Interviewer: Which surface of the target does this nanobody cover?

Designer: A patch on a bacterial lactoylglutathione lyase-like lyase, made mostly of strands, with a loop and a little of a helix. It mixes aromatic and aliphatic side chains with charged ones. Every structure and outcome we discuss is a computed prediction, plausible but unmeasured.

Interviewer: The target sequence is: MLDHAILTVSNIEVSVAFYEAALKPLSIKFLAPYKGSDGHPDLWGFGTGKNIFFWLKHGKPHPEAIHLGFVAESNDVVDAFYKASIAAGAKENISPRARIEYYPGYYAADVFDPDGYSFEAVHKN

The starting nanobody is: QLQLVETGGGLVKPGGSLRLSCVVSGFDISESLMAWVRQAPGKELEWVSDINVRVGEIYYADSVKGRFTISTDNAKNTLYLQMSSLKPEDTAVYYCARESILEPGVYDYWGQGTQVTVSS

This is the structural model for those sequences.
């Protein structure tokens, strides 16, 4: 099981605000910053409860290197994720729909973040 | 320098109330995980309550749920514990601490503690 991911973004304030809004329908919150010391970078942590599994780090983005999929509890949550992401300034990629090319129960929406990282919310019926 | 200073402890009769305060300097509690932890005489440390101040998420130990309320005043960088319906088993030194964002249940800064004694 994946414990966590770290995404390198060009502007922390912009990306924190973006993901805070975009991930809200998934019940994922910006929980706390982590102040680095002794050469460790600062991080900005997203998760649920006390479980932080999605971190932002300041640096040079590599948007073609990774695609992330987040679990959605229903098709309605996928729809809400897309609407919230676009309202937060995401660039459209794939609007909410069944991804029949995978299988009919795969329902997802896909957007680009401020640095061009693609990410999606997916519900597997 | 990082400093956490607890006040408000004292002697109180069963059923009474106290409010503990923890004044923090050197870091911003509004971006932190803050906790109250207690140690009764001859016992191990017991987690009481914590708060993620940024998101307002609050957790309590079963032994204090419904009787204790954790809160903050971010403008004063101060953490509080309102204790009500106090019992003799609540007798302890109460510590304010910052909980690690990386590992729940691990505390990286501690106050010196304040004594609470619940006795007839």
């Amino acid at each position: 099981m994946l414990d966590h991911a770290i995404l390198t973004v060009s502007n922390i304030e912009v990306s924190v605000a973006f993901y805070e809004a975009a991930l809200k329908p998934l019940s994922i919150k910006f929980l706390a910053p982590y102040k680095g010391s002794d050469g460790h970078p600062d991080l900005w942590g997203f998760g649920t409860g006390k479980n932080i599994f999605f971190w932002l780090k300041h640096g040079k983005p590599h948007p073609e290197a990774i695609h992330l999929g987040f679990v959605a509890e229903s098709n309605d949550v996928v729809d809400a994720f897309y609407k919230a992401s676009i309202a937060a300034g995401a660039k459209e990629n794939i609007s909410p729909r069944a991804r029949i090319e995978y299988y009919p129960g795969y329902y997802a929406a896909d957007v680009f973040d401020p640095d061009g990282y693609s990410f999606e919310a997916v519900h597997k019926n | 320098q990082l400093q956490l200073v607890e006040t408000g402890g004292g002697l109180v009769k069963p059923g009474g109330s106290l409010r503990l305060s923890c004044v923090v300097s050197g870091f911003d509690i509004s971006e932190s995980l803050m906790a109250w932890v207690r140690q009764a005489p001859g016992k191990e440390l017991e987690w009481v309550s914590d708060i993620n101040v940024r998101v307002g998420e609050i957790y309590y130990a079963d032994s204090v749920k419904g009787r204790f309320t954790i809160s903050t005043d971010n403008a004063k960088n101060t953490l509080y514990l309102q204790m009500s319906s106090l019992k003799p088993e609540d007798t302890a030194v109460y510590y304010c601490a910052r909980e690690s964002i990386l590992e729940p249940g691990v505390y990286d800064y501690w106050g010196q503690g304040t004594q609470v004694t619940v006795s007839s």

Numbering runs sequentially along each chain, with no antibody scheme. In the binder's CDR1, E31 rests against target P33. Suppose E31->Y were present. Would this be a poorer binder?

Designer: Yes, it is predicted to be poorer, so E31 stays. The variant has no reliable placement on the target, which leaves no contacts to explain the result. Either the added bulk or the lost charge could matter.

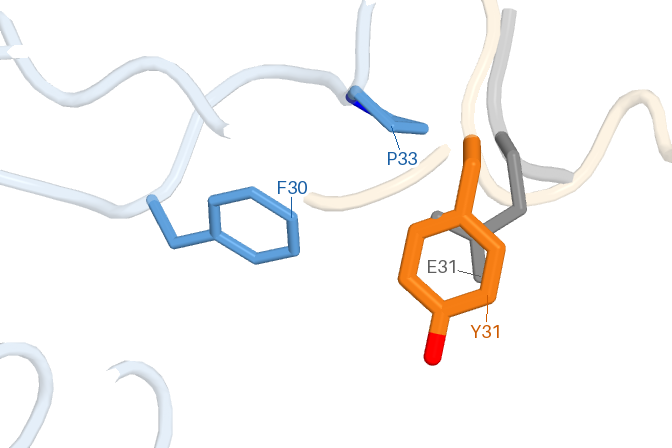
Binder mutation E31->Y beside target F30 and P33, with the old side chain gray, the new one orange and target residues blue. Here and below, any dashes link polar atoms that lie close in one sampled model; a bond that most other predictions lack is treated as absent in the text.

Interviewer: In CDR2, V55 lies against target K29 and L31. True or false: V55->D would cost the binder some of its binding.

Designer: True; the predicted loss is large, and valine stays. How this variant would sit is uncertain. Aspartate probably pays heavily for shedding water beside the target's nonpolar L31, even with a lysine nearby.

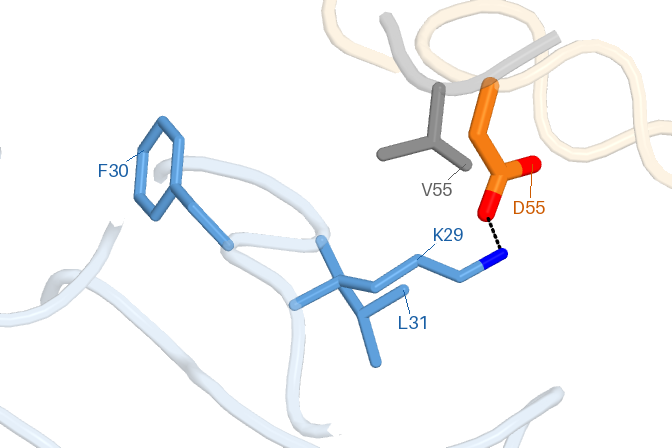
Binder mutation V55->D beside target K29, F30 and L31.

Interviewer: I101, in CDR3, nestles among target A32, Y34, I52 and W55. Any binding benefit from I101->Y?

Designer: None. It's a predicted liability, and the starting sequence remains the working design. No trustworthy bound arrangement emerges, but a long, rigid ring with a polar tip may fit this hydrophobic cluster badly.

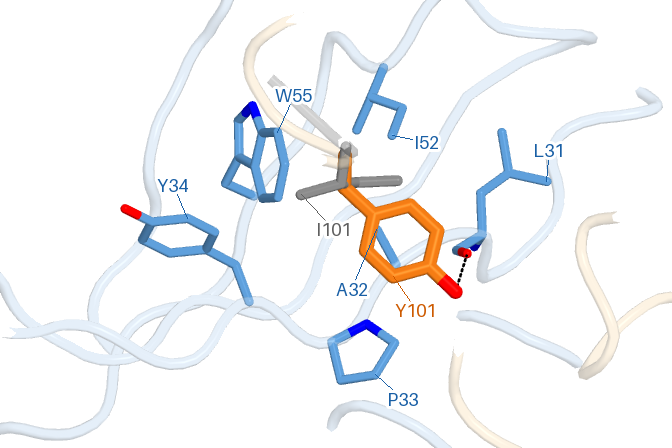
Binder mutation I101->Y among target residues including A32, Y34, I52 and W55.

Interviewer: Its neighbor L102 touches target Y34 and W55. Suppose L102->F were present. Would the nanobody become a poorer binder?

Designer: No, a better one, by prediction, and F102 enters the working design. It meets the same two target residues, while binder I101 loses its contact with target A32. A flat phenyl ring likely offers those aromatic side chains a broader packing surface than leucine does.

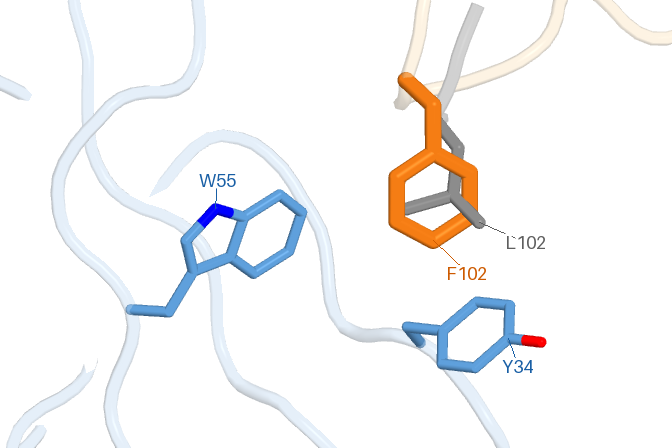
Binder mutation L102->F beside target Y34 and W55.

Interviewer: L33, in CDR1, makes no consistent contact with the target. True or false: L33->M would cost some binding.

Designer: False; it gains predicted binding, and M33 is carried forward. Methionine just grazes target L31, K50 and I52, and a salt bridge between binder E99 and target K50 disappears. The longer, flexible side chain may fill a small gap, though such faint contacts don't fully explain the gain.

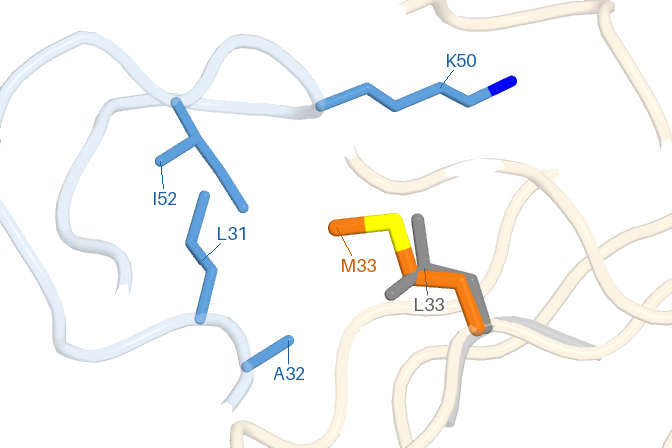
Binder mutation L33->M near target L31, A32, K50 and I52.

Interviewer: In this working design, binder I101 leans on target Y34 and W55. Any binding benefit from I101->L?

Designer: Yes, a predicted benefit, so L101 is kept. It holds on to target Y34 and touches A32 and I52 in place of W55. Leucine is the same size as isoleucine but branches farther from the backbone. Together with the tyrosine result, that suggests this spot rewards a well-shaped aliphatic group over extra bulk.

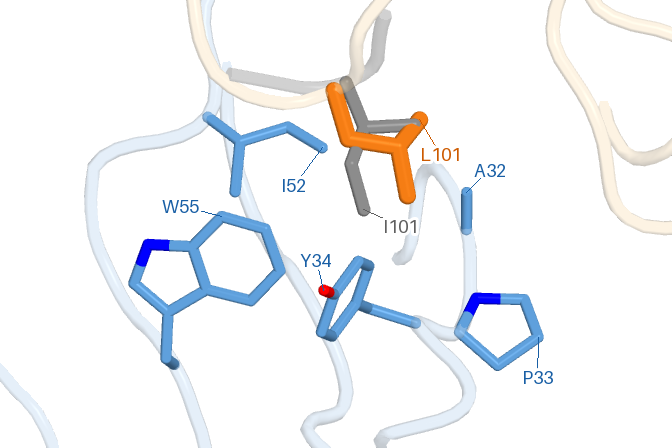
Binder mutation I101->L among target A32, P33, Y34, I52 and W55.

Interviewer: E99, in CDR3, now only brushes target K50. Suppose E99->Q were present. Would binding be poorer?

Designer: No, it is expected to be about as good as before, and the working design keeps E99. Glutamine brushes the same lysine, and binder V55 picks up a contact with target K29. The charge at this position seems to contribute little here.

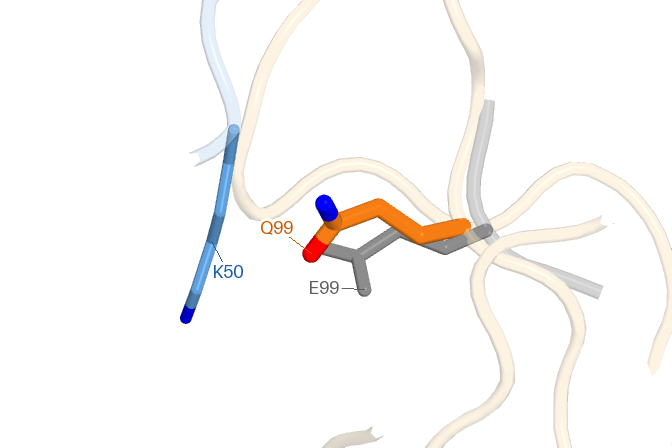
Binder mutation E99->Q near target K50.

Interviewer: R54, in CDR2, forms a salt bridge with target E20, lies against target F30 and hydrogen-bonds to that residue's backbone. True or false: R54->V would cost some binding.

Designer: True, predicted binding is lost, and R54 stays. Valine touches target F30, L31 and A32, but the salt bridge and hydrogen bond are gone, as is the contact of binder M33 with target L31. The new nonpolar contacts apparently cannot replace what arginine's long, charged side chain supplies.

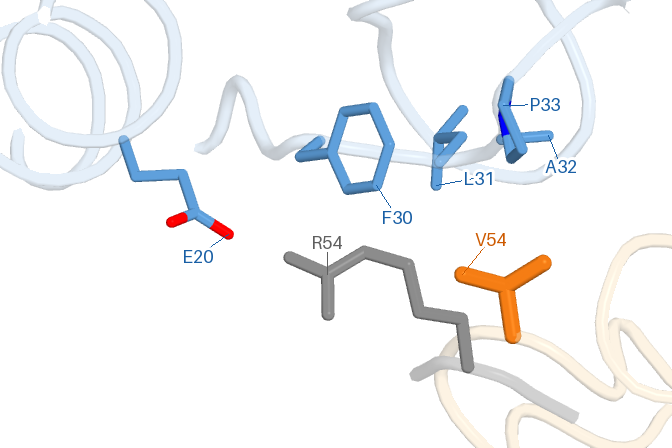
Binder mutation R54->V beside target E20, F30, L31, A32 and P33.

Interviewer: P104, in CDR3, sits against target K50. Any binding benefit from P104->L?

Designer: None. It's computed to be a liability, so proline remains. Leucine sits against the same lysine, and the contacts don't account for the difference. Proline restricts the backbone, which may help hold CDR3 in a useful shape.

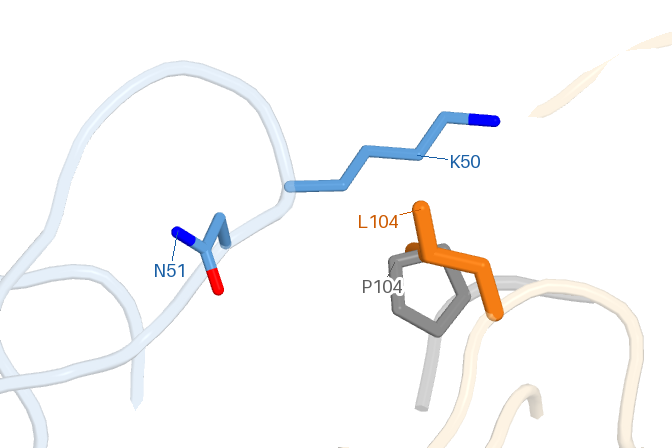
Binder mutation P104->L beside target K50 and N51.

Interviewer: E57, in CDR2, makes a salt bridge with target K29. Suppose E57->D were present. Would that make a poorer binder?

Designer: No, a better one in the predictions, and D57 joins the working design. The salt bridge persists, so the pairing alone doesn't explain it. Aspartate is one methylene shorter and may give up less freedom when it engages the lysine.

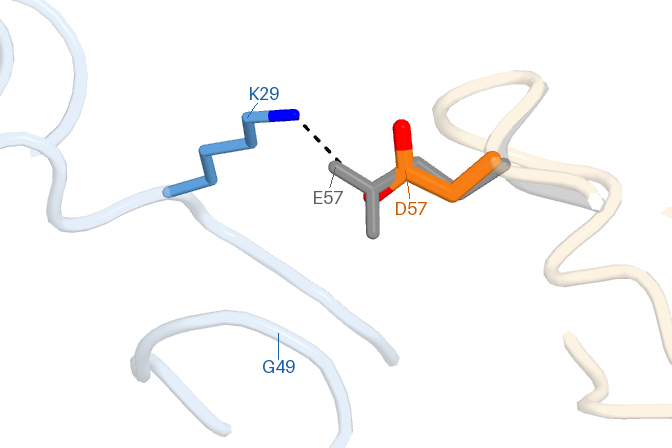
Binder mutation E57->D near target K29 and G49.

Interviewer: Binder F102 lies against target Y34 and W55. True or false: F102->Y would cost some binding.

Designer: True, and the expected loss is large, so F102 stays. Tyrosine keeps both aromatic partners, reaches target A32 and hydrogen-bonds to the backbone of target P33. Elsewhere, though, binder E31 loses target P33, binder M33 loses target L31, and binder L101 loses target Y34. Accommodating the hydroxyl may shift the whole nanobody. A new hydrogen bond has to be weighed against the packing that is lost with it.

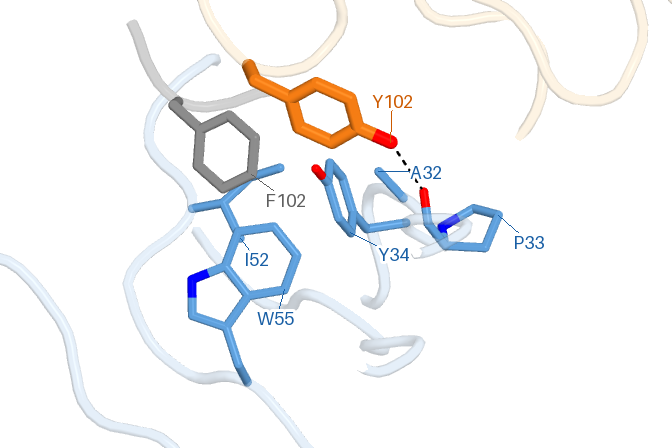
Binder mutation F102->Y among target A32, P33, Y34, I52 and W55.

Interviewer: Binder D57 pairs its charge with target K29. Any binding benefit from D57->G?

Designer: None. It's a severe predicted liability, and D57 is retained. The variant has no dependable docking position. Glycine removes the carboxylate and loosens the backbone, so it probably sacrifices the salt bridge and may unsettle CDR2 too.

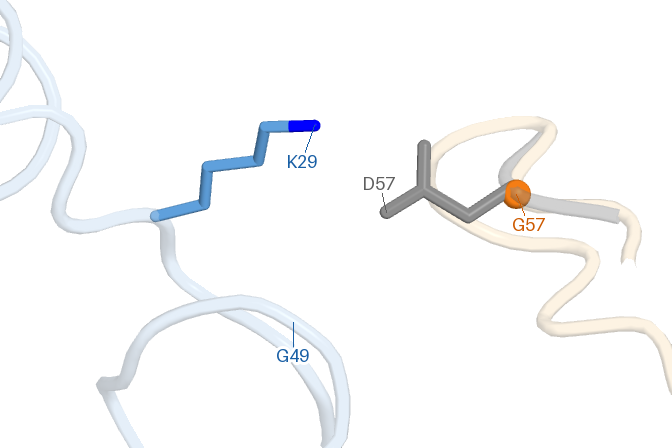
Binder mutation D57->G near target K29 and G49, with the variant laid onto the earlier design's pose.

Interviewer: Back to binder F102 and its target partners, Y34 and W55. Suppose F102->W were present. Would binding suffer?

Designer: No, it is modelled as about as good as before, and the working design keeps phenylalanine. Tryptophan meets both partners and also reaches target L43, with no clear gain. There seems to be room for a larger ring, which points to the hydroxyl, more than size, as tyrosine's problem.

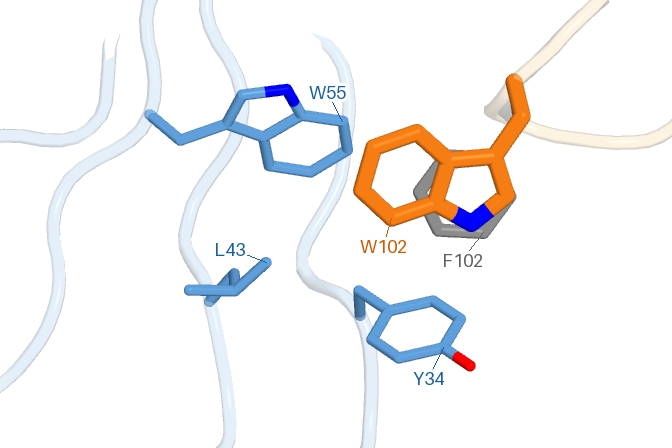
Binder mutation F102->W beside target Y34, L43 and W55.

Interviewer: Binder V55 now rests on target L31. True or false: V55->W would cost some binding.

Designer: True; predicted binding falls sharply, and valine stays. No convincing complex emerges, so I can only infer that the indole is too large for the space beside target L31.

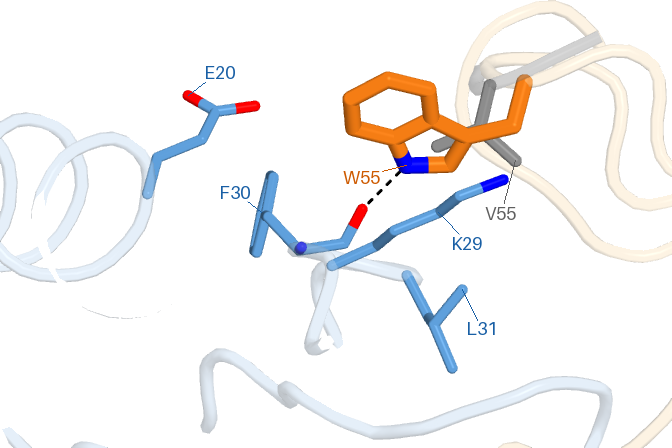
Binder mutation V55->W near target E20, K29, F30 and L31.

Interviewer: At that same contact with target L31, any binding benefit from V55->T?

Designer: No benefit and no harm are predicted, so V55 remains. Threonine touches both K29 and L31 on the target. It has nearly valine's size and branching, which likely lets it fit despite its hydroxyl.

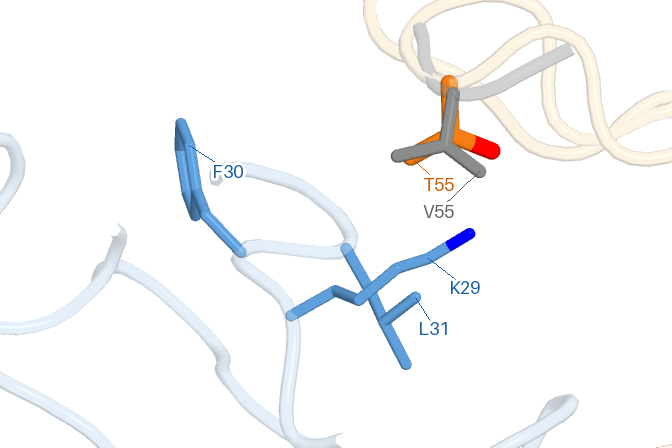
Binder mutation V55->T beside target K29, F30 and L31.

Interviewer: Suppose V55->Y were present, replacing the valine that rests on target L31. Would this be a poorer binder?

Designer: Yes, far poorer by prediction, and valine is kept. Its position on the target is unresolved. Alongside tryptophan, aspartate and threonine, the result suggests that this site needs a compact, uncharged side chain.

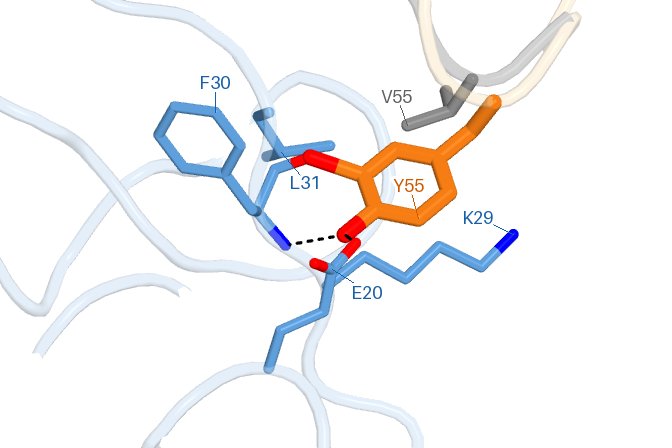
Binder mutation V55->Y near target E20, K29, F30 and L31.

Interviewer: Which design ranks best overall?

Designer: The one carrying L33->M, E57->D, I101->L and L102->F. It is predicted to bind far better than the start, and its interface is modelled with confidence. Its sequence is: QLQLVETGGGLVKPGGSLRLSCVVSGFDISESMMAWVRQAPGKELEWVSDINVRVGDIYYADSVKGRFTISTDNAKNTLYLQMSSLKPEDTAVYYCARESLFEPGVYDYWGQGTQVTVSS

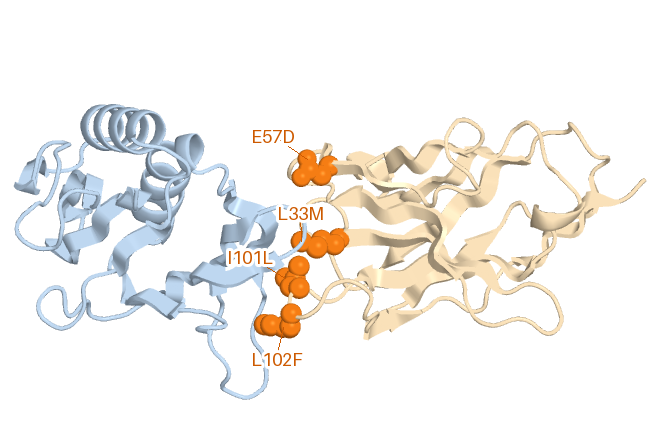
The whole final complex, with the target pale blue, the binder pale orange and the side chains that differ from the start as orange spheres.

Interviewer: What does this target want from a binder?

Designer: The predictions favor a closely fitted hydrophobic pair in CDR3: leucine at 101 against target A32, Y34 and I52, and phenylalanine or tryptophan at 102 against target Y34 and W55. Around target L31, they favor methionine at binder position 33 and valine or threonine at 55. Binder N52 hydrogen-bonds to the backbone there, though no variant tests it.

Charged residues complete the interface. The predictions prefer an acid at binder position 57, aspartate over glutamate, for target K29. They also favor keeping binder E31 by target P33 and binder R54 on target F30, although the arginine's salt bridge to target E20 is not evident in the final complex. Target K50 is held by a salt bridge from binder D50 and by packing from binder Y59 and P104. Of those three only the proline is varied, and it outranks leucine.

On the binder, the changes to avoid are large rings or aspartate at 55, glycine at 57, and tyrosine at 31, 101 or 102. Adding contacts is no guarantee on this surface, where the predicted gains come from modest changes in shape and length that keep nonpolar positions nonpolar and acidic ones acidic.